# A nanobody against a Vagococcus cysteine desulfurase

Let me begin with a tyrosine. It sat in a loop of our target, a cysteine desulfurase from Vagococcus, immediately ahead of a run of glutamate, lysine and glutamate. Nearby lay a helix with long polar side chains and a few valines. The binder facing this surface was a nanobody of 120 residues.

The target sequence, possibly one domain of the protein: MAFEQATSVLGSPVQYKMSPQAKRYTFKDLGFSETKQGNLQFDRALDMTVSKTGPRFKITVAKDLQTLKMGVTTPNGLKQINIYEKEEHAELRQNLEYMLNEMVSRGCFEVIS

The starting nanobody: QVQLVESGGGLVQAGGSLRLSCAASGSISYIYLMGWYRQAPGKQREVVATSVGRFITVYADSVKGRFTISRDNDKNTVDLQMNNLKPEDTADYYCRAFVSSYGSKAPTYWGQGTQVTVSS

Here is the predicted structure of the unmutated complex.
């Protein structure tokens, strides 16, 4: 994954960009952590388990709040997973879409459709 | 699969109103995005208004305050109320749906379009 001005999850046509209204404290309220470099990172299990074996939803926001990267990956982060290809991923899609809609509603991101 | 049917287009004088409707049918699972796009002659297709998830609506700047999108998830319909129409709104209007469904090579679907002509 690379930092971009606008990005989407693999298999989705819905793109997201940084909101000009974005505030660092809102990301922290939503569960992002700050790195030593000042980037903001989000990492959650999509299957809502405590297990570390399932797909993970990851977001990194650059410290200047101008670029982002996001994706669904294997637990080790080495491979992107397309959750829009299989019926069995329906709950994963719903969980991902719920989290993104919350981040948009809180003014972190904006949709480019 | 999913089929989208638009209706409500036509000829209207500048300053007038039209309401477009789009109904989705077929093997319908969860529709994440439903919305309206338009294409004027010689131009690329552009977004007009979209409804994403439960809470998000997005409007093109050129239509804000004049157009209103409304969505009915029980009927799988999306409507576009177009008020204070201008000649520059003249275009083919297309319904779009992105469906969170299994096995589709193209998880997004388009309607056939409905023509809107705004005369001066």
């Amino acid at each position: 994954m690379a930092f971009e001005q606008a990005t989407s999850v693999l298999g989705s046509p819905v793109q997201y960009k940084m909101s000009p209204q974005a505030k660092r404290y809102t990301f922290k309220d939503l569960g992002f952590s700050e790195t030593k470099q000042g980037n903001l990172q989000f990492d959650r299990a999509l299957d809502m388990t405590v297990s570390k074996t399932g797909p993970r939803f990851k977001i990194t926001v650059a410290k200047d709040l101008q670029t982002l990267k996001m994706g669904v990956t294997t637990p080790n982060g080495l491979k992107q997973i397309n959750i829009y290809e299989k019926e069995e991923h329906a709950e994963l899609r719903q969980n991902l879409e719920y989290m993104l809609n919350e981040m948009v509603s809180r003014g972190c991101f904006e949709v480019i459709s | 699969q999913v089929q989208l049917v638009e209706s409500g287009g036509g000829l209207v004088q500048a300053g007038g109103s039209l309401r477009l409707s789009c109904a989705a049918s077929g093997s319908i699972s969860y529709i994440y995005l439903m919305g309206w796009y338009r294409q004027a002659p010689g131009k690329q297709r552009e977004v007009v208004a979209t409804s994403v998830g439960r809470f998000i609506t997005v409007y093109a700047d050129s239509v804000k305050g004049r157009f209103t999108i409304s969505r009915d998830n029980d009927k799988n319909t999306v409507d576009l109320q177009m008020n204070n129409l201008k000649p520059e709104d003249t275009a083919d209007y297309y319904c779009r749906a992105f469906v969170s469904s299994y096995g589709s090579k193209a998880p997004t679907y388009w309607g056939q379009g409905t023509q809107v002509t705004v005369s001066s």

Structures and outcomes alike were computed, so please take every effect on binding as a prediction from models. Numbering runs sequentially along each chain, with no antibody scheme.

At the start, the binder's F98 in CDR3 lay against that tyrosine, the target's Y84, and against S12 and P13. CDR2 covered the target's N101, V104 and V111, while CDR1 reached V14, Y16 and E97. In each round, a script altered the best design so far, which I'll call the reference.

## CDR3 beside the charged loop and the helix

We began with Y to L at position 102 of the binder, where the tyrosine brushed the target's E85 and E87. On the prediction, I'd call this replacement a loser for binding. The variant had no reliable pose, so I can't tell you what leucine touched. A purely hydrocarbon side chain may have been a poor neighbour for two glutamates.

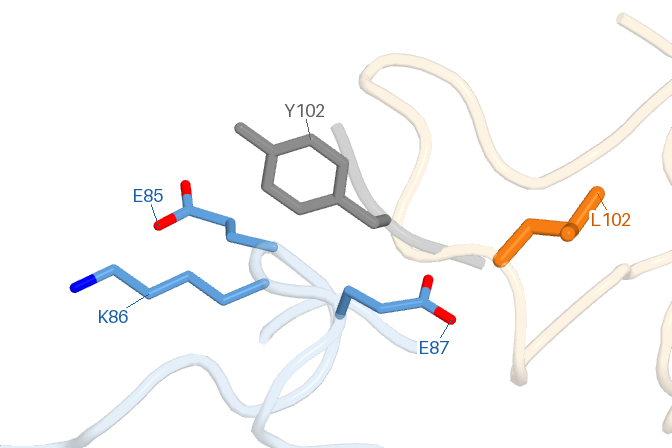
Y to L at position 102, laid onto the earlier design's pose near the target's E85, K86 and E87, with the old side chain gray, the new one orange and target residues blue. These views use one predicted model apiece and draw its polar contacts as dashes; the text goes by what most predictions agree on, which may be fewer bonds.

Next door came S to T at position 101, a serine that only grazed the target's R93. The binder bearing threonine was predicted to stick less well than the reference. Its placement was uncertain too. Threonine keeps the hydroxyl but adds a methyl close to the backbone, which might have constrained the loop.

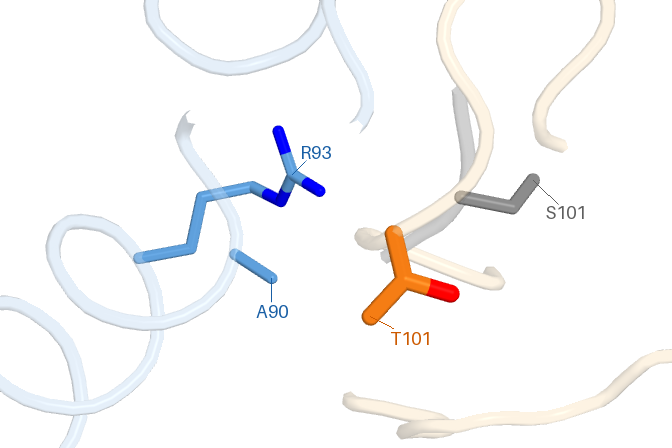
S to T at position 101, with the target's A90 and R93.

## CDR2 and the base of CDR3

The third round tried T to Q at position 50 in CDR2, where threonine lightly touched the target's S113. With the binder carrying glutamine, its affinity was expected to fall sharply. No dependable complex emerged. My guess is that a long, flexible amide fitted badly where a compact, branched residue had been.

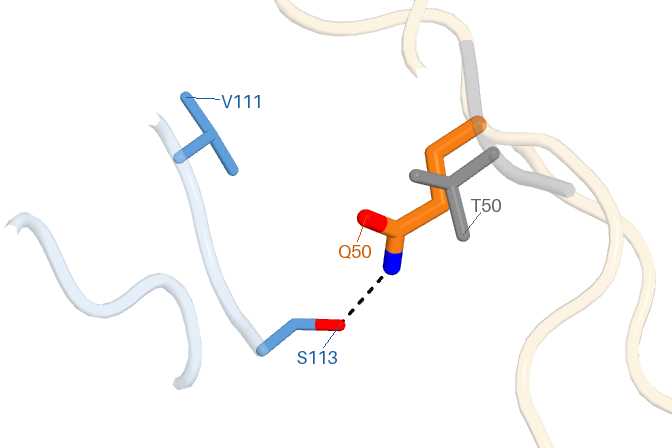
T to Q at position 50, with the target's V111 and S113.

Then came F to L at position 98, the ring resting on the target's S12, P13 and Y84. The computed verdict was strongly affinity-reducing. The model could not settle on a pose. Leucine is hydrophobic too, but it lacks the broad, flat face that lies well against proline and tyrosine, so I infer that shape mattered here.

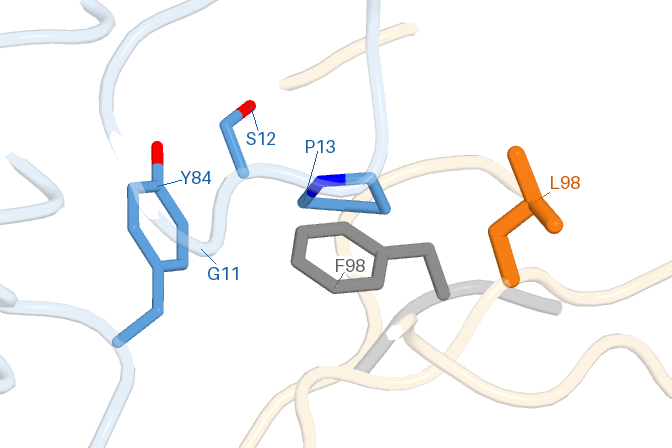
F to L at position 98, with the target's G11, S12, P13 and Y84.

Round five combined F to H at position 98 with Y to N at position 102. The phenylalanine had covered the target's S12, P13 and Y84, and the tyrosine had skimmed E85 and E87. With both replacements in place, the modelled engagement was far worse than the reference's. Again there was no trustworthy pose. Histidine's smaller, more polar ring may have been a poor substitute for phenylalanine, but we can't divide the blame between the two changes.

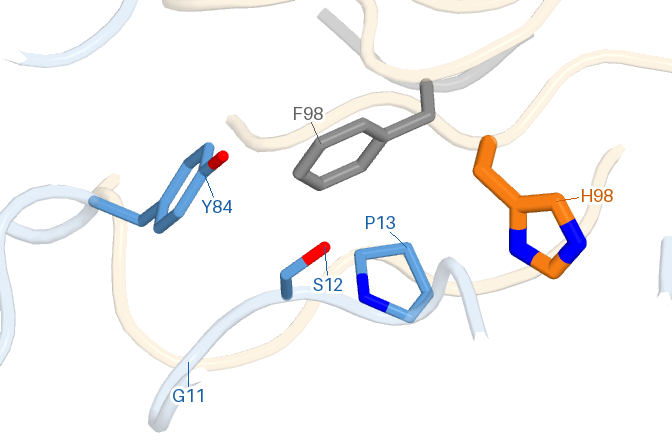
F to H at position 98, with the target's G11, S12, P13 and Y84.

We returned to CDR2 for T to S at position 50, at the edge of the target's S113. I'd put this one down as a predicted loss, though a smaller one than glutamine. The binder's position was again unresolved. Since both a longer and a smaller side chain fared worse, threonine's size and branching probably suited this spot, perhaps by supporting the binder's own structure.

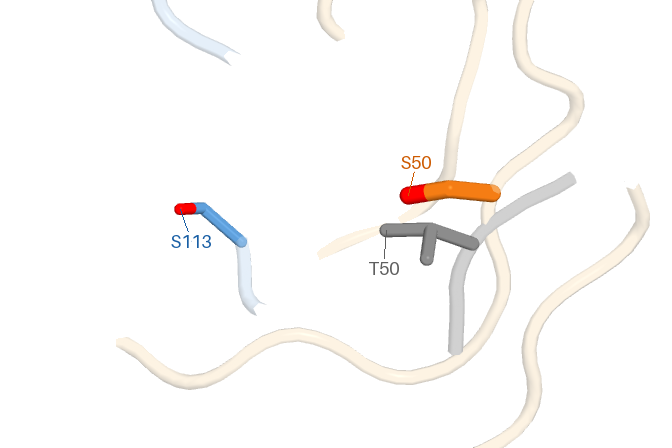
T to S at position 50, with the target's S113.

Two residues along was V to I at position 52. Valine made glancing contact with the target's V14, N101 and V111. The isoleucine variant was predicted to hold the target far less well than the reference, and it could not be placed with confidence. One extra carbon may have been too much for that space. After seven rounds, our reference was still the starting nanobody.

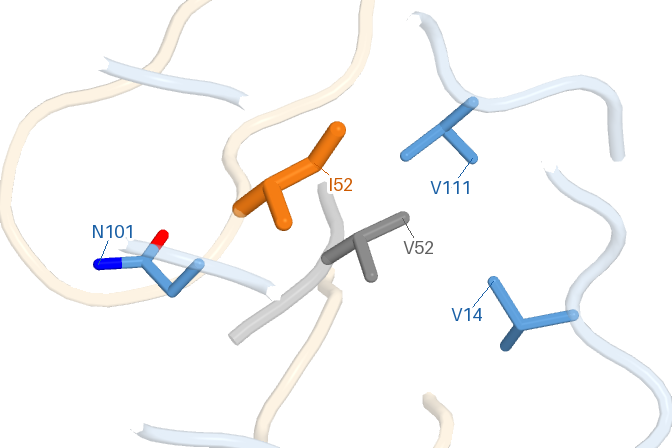
V to I at position 52, with the target's V14, N101 and V111.

## The far side of CDR3 and the tip of CDR2

Round eight brought P to H at position 107, a CDR3 proline with no persistent target contact. Given histidine there, the binder's affinity was expected to rise, and this became the reference. Histidine made no persistent contact either, but look at CDR1. The binder's Y30 now lay against the target's E97, while its Y32 gave up V14, Y16 and E97 to pack and hydrogen-bond with R93. Removing proline's backbone constraint may have let the loops settle differently.

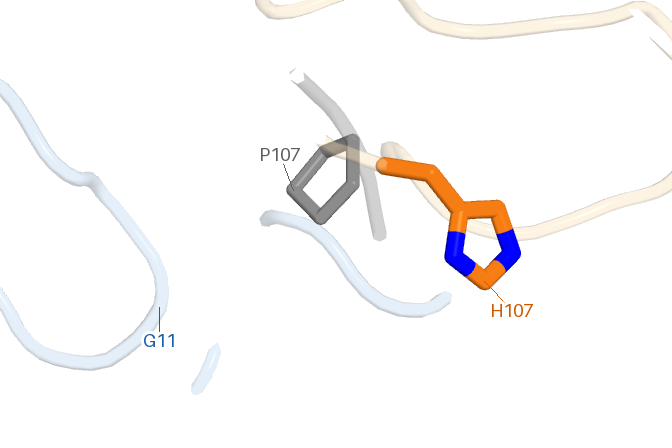
P to H at position 107, with the target's G11.

On that background came F to I at position 55 in CDR2, where the ring had scarcely reached the target's N101. The prediction labelled it affinity-enhancing, and we carried it forward. Isoleucine packed against N101. The binder's V52 also settled onto the target's V111, and the backbone of its G53 gained a hydrogen bond to N101. The more compact side chain seems to have let CDR2 sit closer.

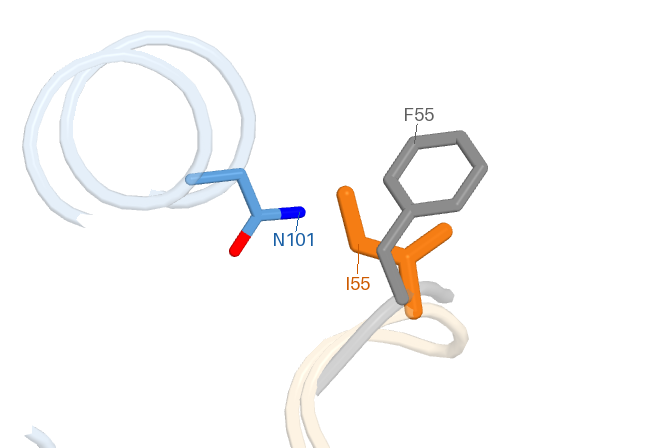
F to I at position 55, with the target's N101.

## CDR3 along the target's tyrosine loop

The tenth round tried A to K at position 106. In the reference, this alanine packed against the target's Y84, and their backbones shared a hydrogen bond. With lysine in place, the target was predicted to be engaged far more weakly, so alanine stayed. There was no credible pose to inspect. Backbone pairing needs a close approach, and a long, charged side chain plausibly got in the way.

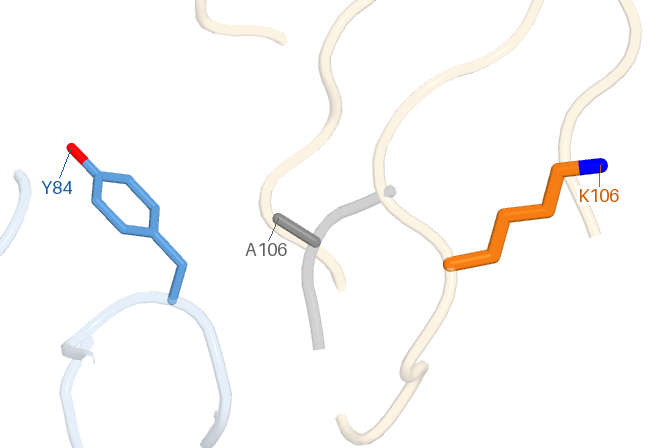
A to K at position 106, laid onto the earlier design's pose beside the target's Y84.

Nearby came S to G at position 104, where serine had no regular partner on the target. I'd call this a predicted winner, and it became the reference. Glycine made light contact along the target's Y84 through E87 and with R93, and the binder's framework residue Y37 reached the target's S113. Having no side chain, glycine can adopt unusual backbone angles, which may have let CDR3 follow the target's loop more closely.

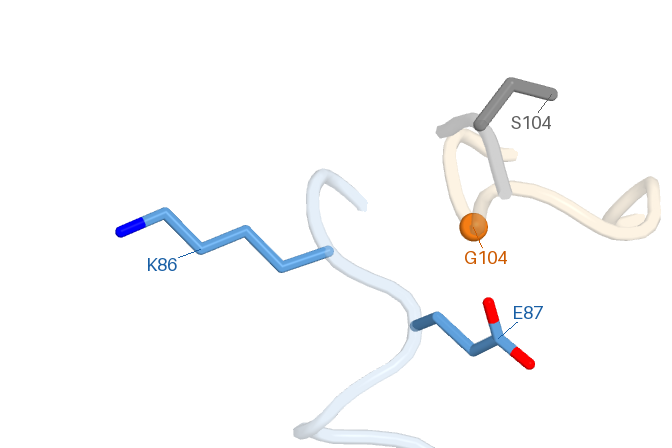
S to G at position 104, with the target's K86 and E87.

## Around the target's helix and the tip of CDR3

Round twelve tried G to Q at position 53, the glycine whose backbone hydrogen-bonded to the target's N101. The binder bearing glutamine was predicted to stick worse than the reference, and we left it behind. Yet glutamine hydrogen-bonded to the target's Y16 and N101 and packed against E97 and N101, although the binder's Y37 lost S113. Those contacts don't readily explain the result. Pinning down a long, flexible side chain may have cost more than it returned.

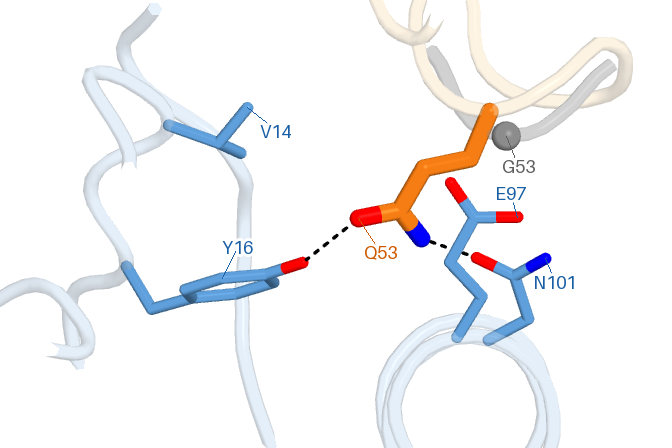
G to Q at position 53, with the target's V14, Y16, E97 and N101.

Next was Y to R at position 102, where the tyrosine by then had no lasting target contact. With arginine on board, affinity was expected to go up, and we had a new reference. Arginine found no lasting partner, and the contact between the binder's Y37 and the target's S113 disappeared, so the contacts offer no explanation. Longer-range attraction to the target's E85 and E87 is one possibility. Uncharged leucine and asparagine would have lacked it, though both were tried on the starting design, and asparagine never alone.

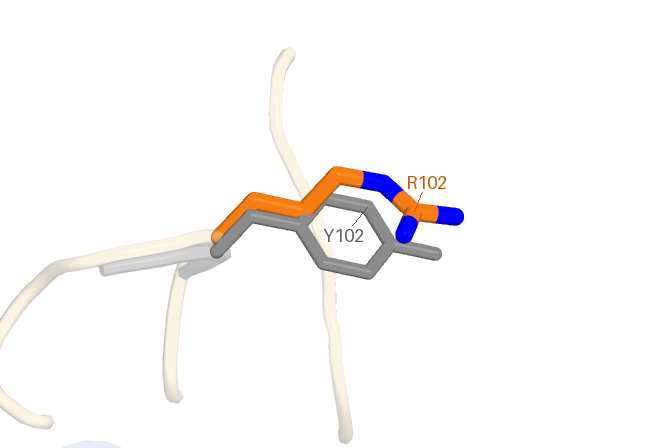
Y to R at position 102, with no target residue near enough to be drawn.

Over in CDR1 came Y to F at position 32. This tyrosine packed against the target's Y84 and R93 and hydrogen-bonded to R93. The computed annotation was affinity-reducing, so tyrosine stayed. Phenylalanine preserved the packing on both residues but lost the hydrogen bond. Because the two differ only by a hydroxyl, this is a fairly clean argument that the polar link contributed.

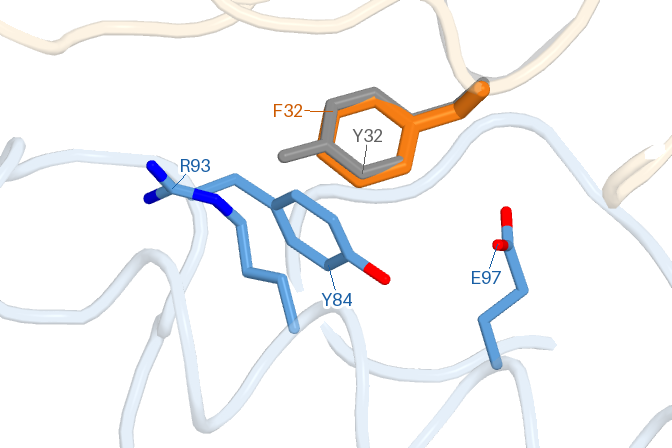
Y to F at position 32, with the target's Y84, R93 and E97.

Then came Y to G at position 30, where tyrosine lay across the target's Q94 and E97 and hydrogen-bonded to E97. With glycine there, the modelled grip on the target was far worse, and the reference stood. Glycine kept no stable contact. The likely cost was losing ring and hydroxyl together, perhaps along with some rigidity in CDR1.

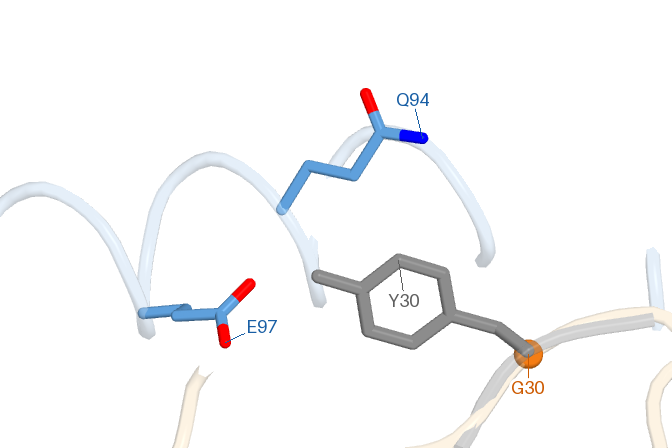
Y to G at position 30, with the target's Q94 and E97.

Round sixteen paired G to S at position 53 with K to G at position 105. The glycine's backbone had bonded to the target's N101, and the lysine had rested against E85. I'd call the pair a winner for predicted binding, and both were kept.

Serine packed against the target's E97 and hydrogen-bonded to N101, while the new glycine skimmed Y84 through E87. The binder's G104 gained a backbone-to-backbone hydrogen bond with the target's E87, and its I56 lost touch with N101. Short serine may have fitted where glutamine was costly, and another glycine may have eased the backbone pairing. Neither replacement was tried alone, so neither gets the credit.

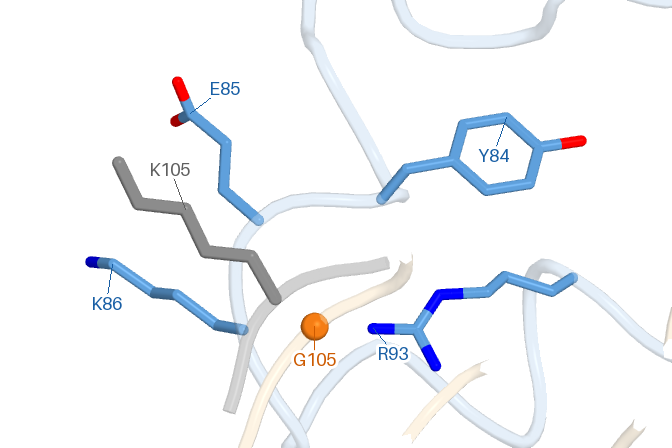
K to G at position 105, with the target's Y84, E85, K86 and R93.

## The whole interface

That design was the best overall, with a confidently modelled interface and predicted binding far better than the start. It carried S53, I55, R102, G104, G105 and H107 as its replacements.

Its sequence: QVQLVESGGGLVQAGGSLRLSCAASGSISYIYLMGWYRQAPGKQREVVATSVSRIITVYADSVKGRFTISRDNDKNTVDLQMNNLKPEDTADYYCRAFVSSRGGGAHTYWGQGTQVTVSS

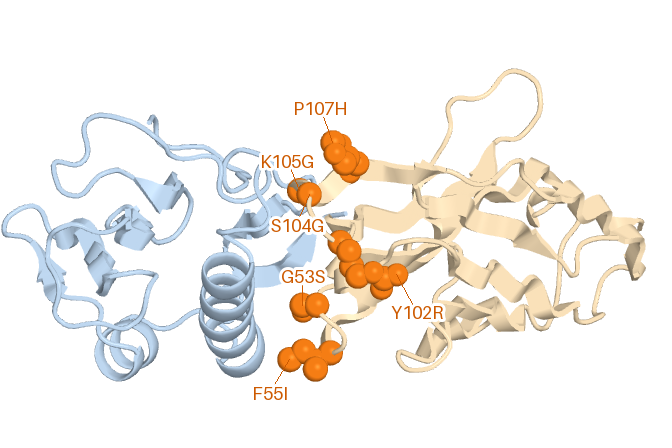
The whole final complex, with the target pale blue, the binder pale orange and side chains that differ from the start shown as orange spheres.

So what did this target want? Around its Y84, the predictions favored a phenylalanine at binder position 98, also covering S12 and P13, and a small alanine at 106. They favored a glycine-rich CDR3 stretch from 103 to 105, with backbone hydrogen bonds to the target's E87. Arginine at 102 and histidine at 107 were favored without steady contacts.

Along the target's helix, the predictions favored tyrosines at binder positions 30 and 32, offering both packing and hydrogen bonds to E97 and R93 respectively. Facing the target's N101, the best design had isoleucine at 55 and a short, polar serine at 53. The binder's V52, I56 and V58 covered the target's valines, and its T50 met S113.

The predictions argued against longer side chains at binder positions 50, 52 and 106, glutamine at 53, serine at 50, threonine at 101 and leucine at 102. Above all, they favored keeping the rings at 30 and 98, and with them the hydroxyl at 32.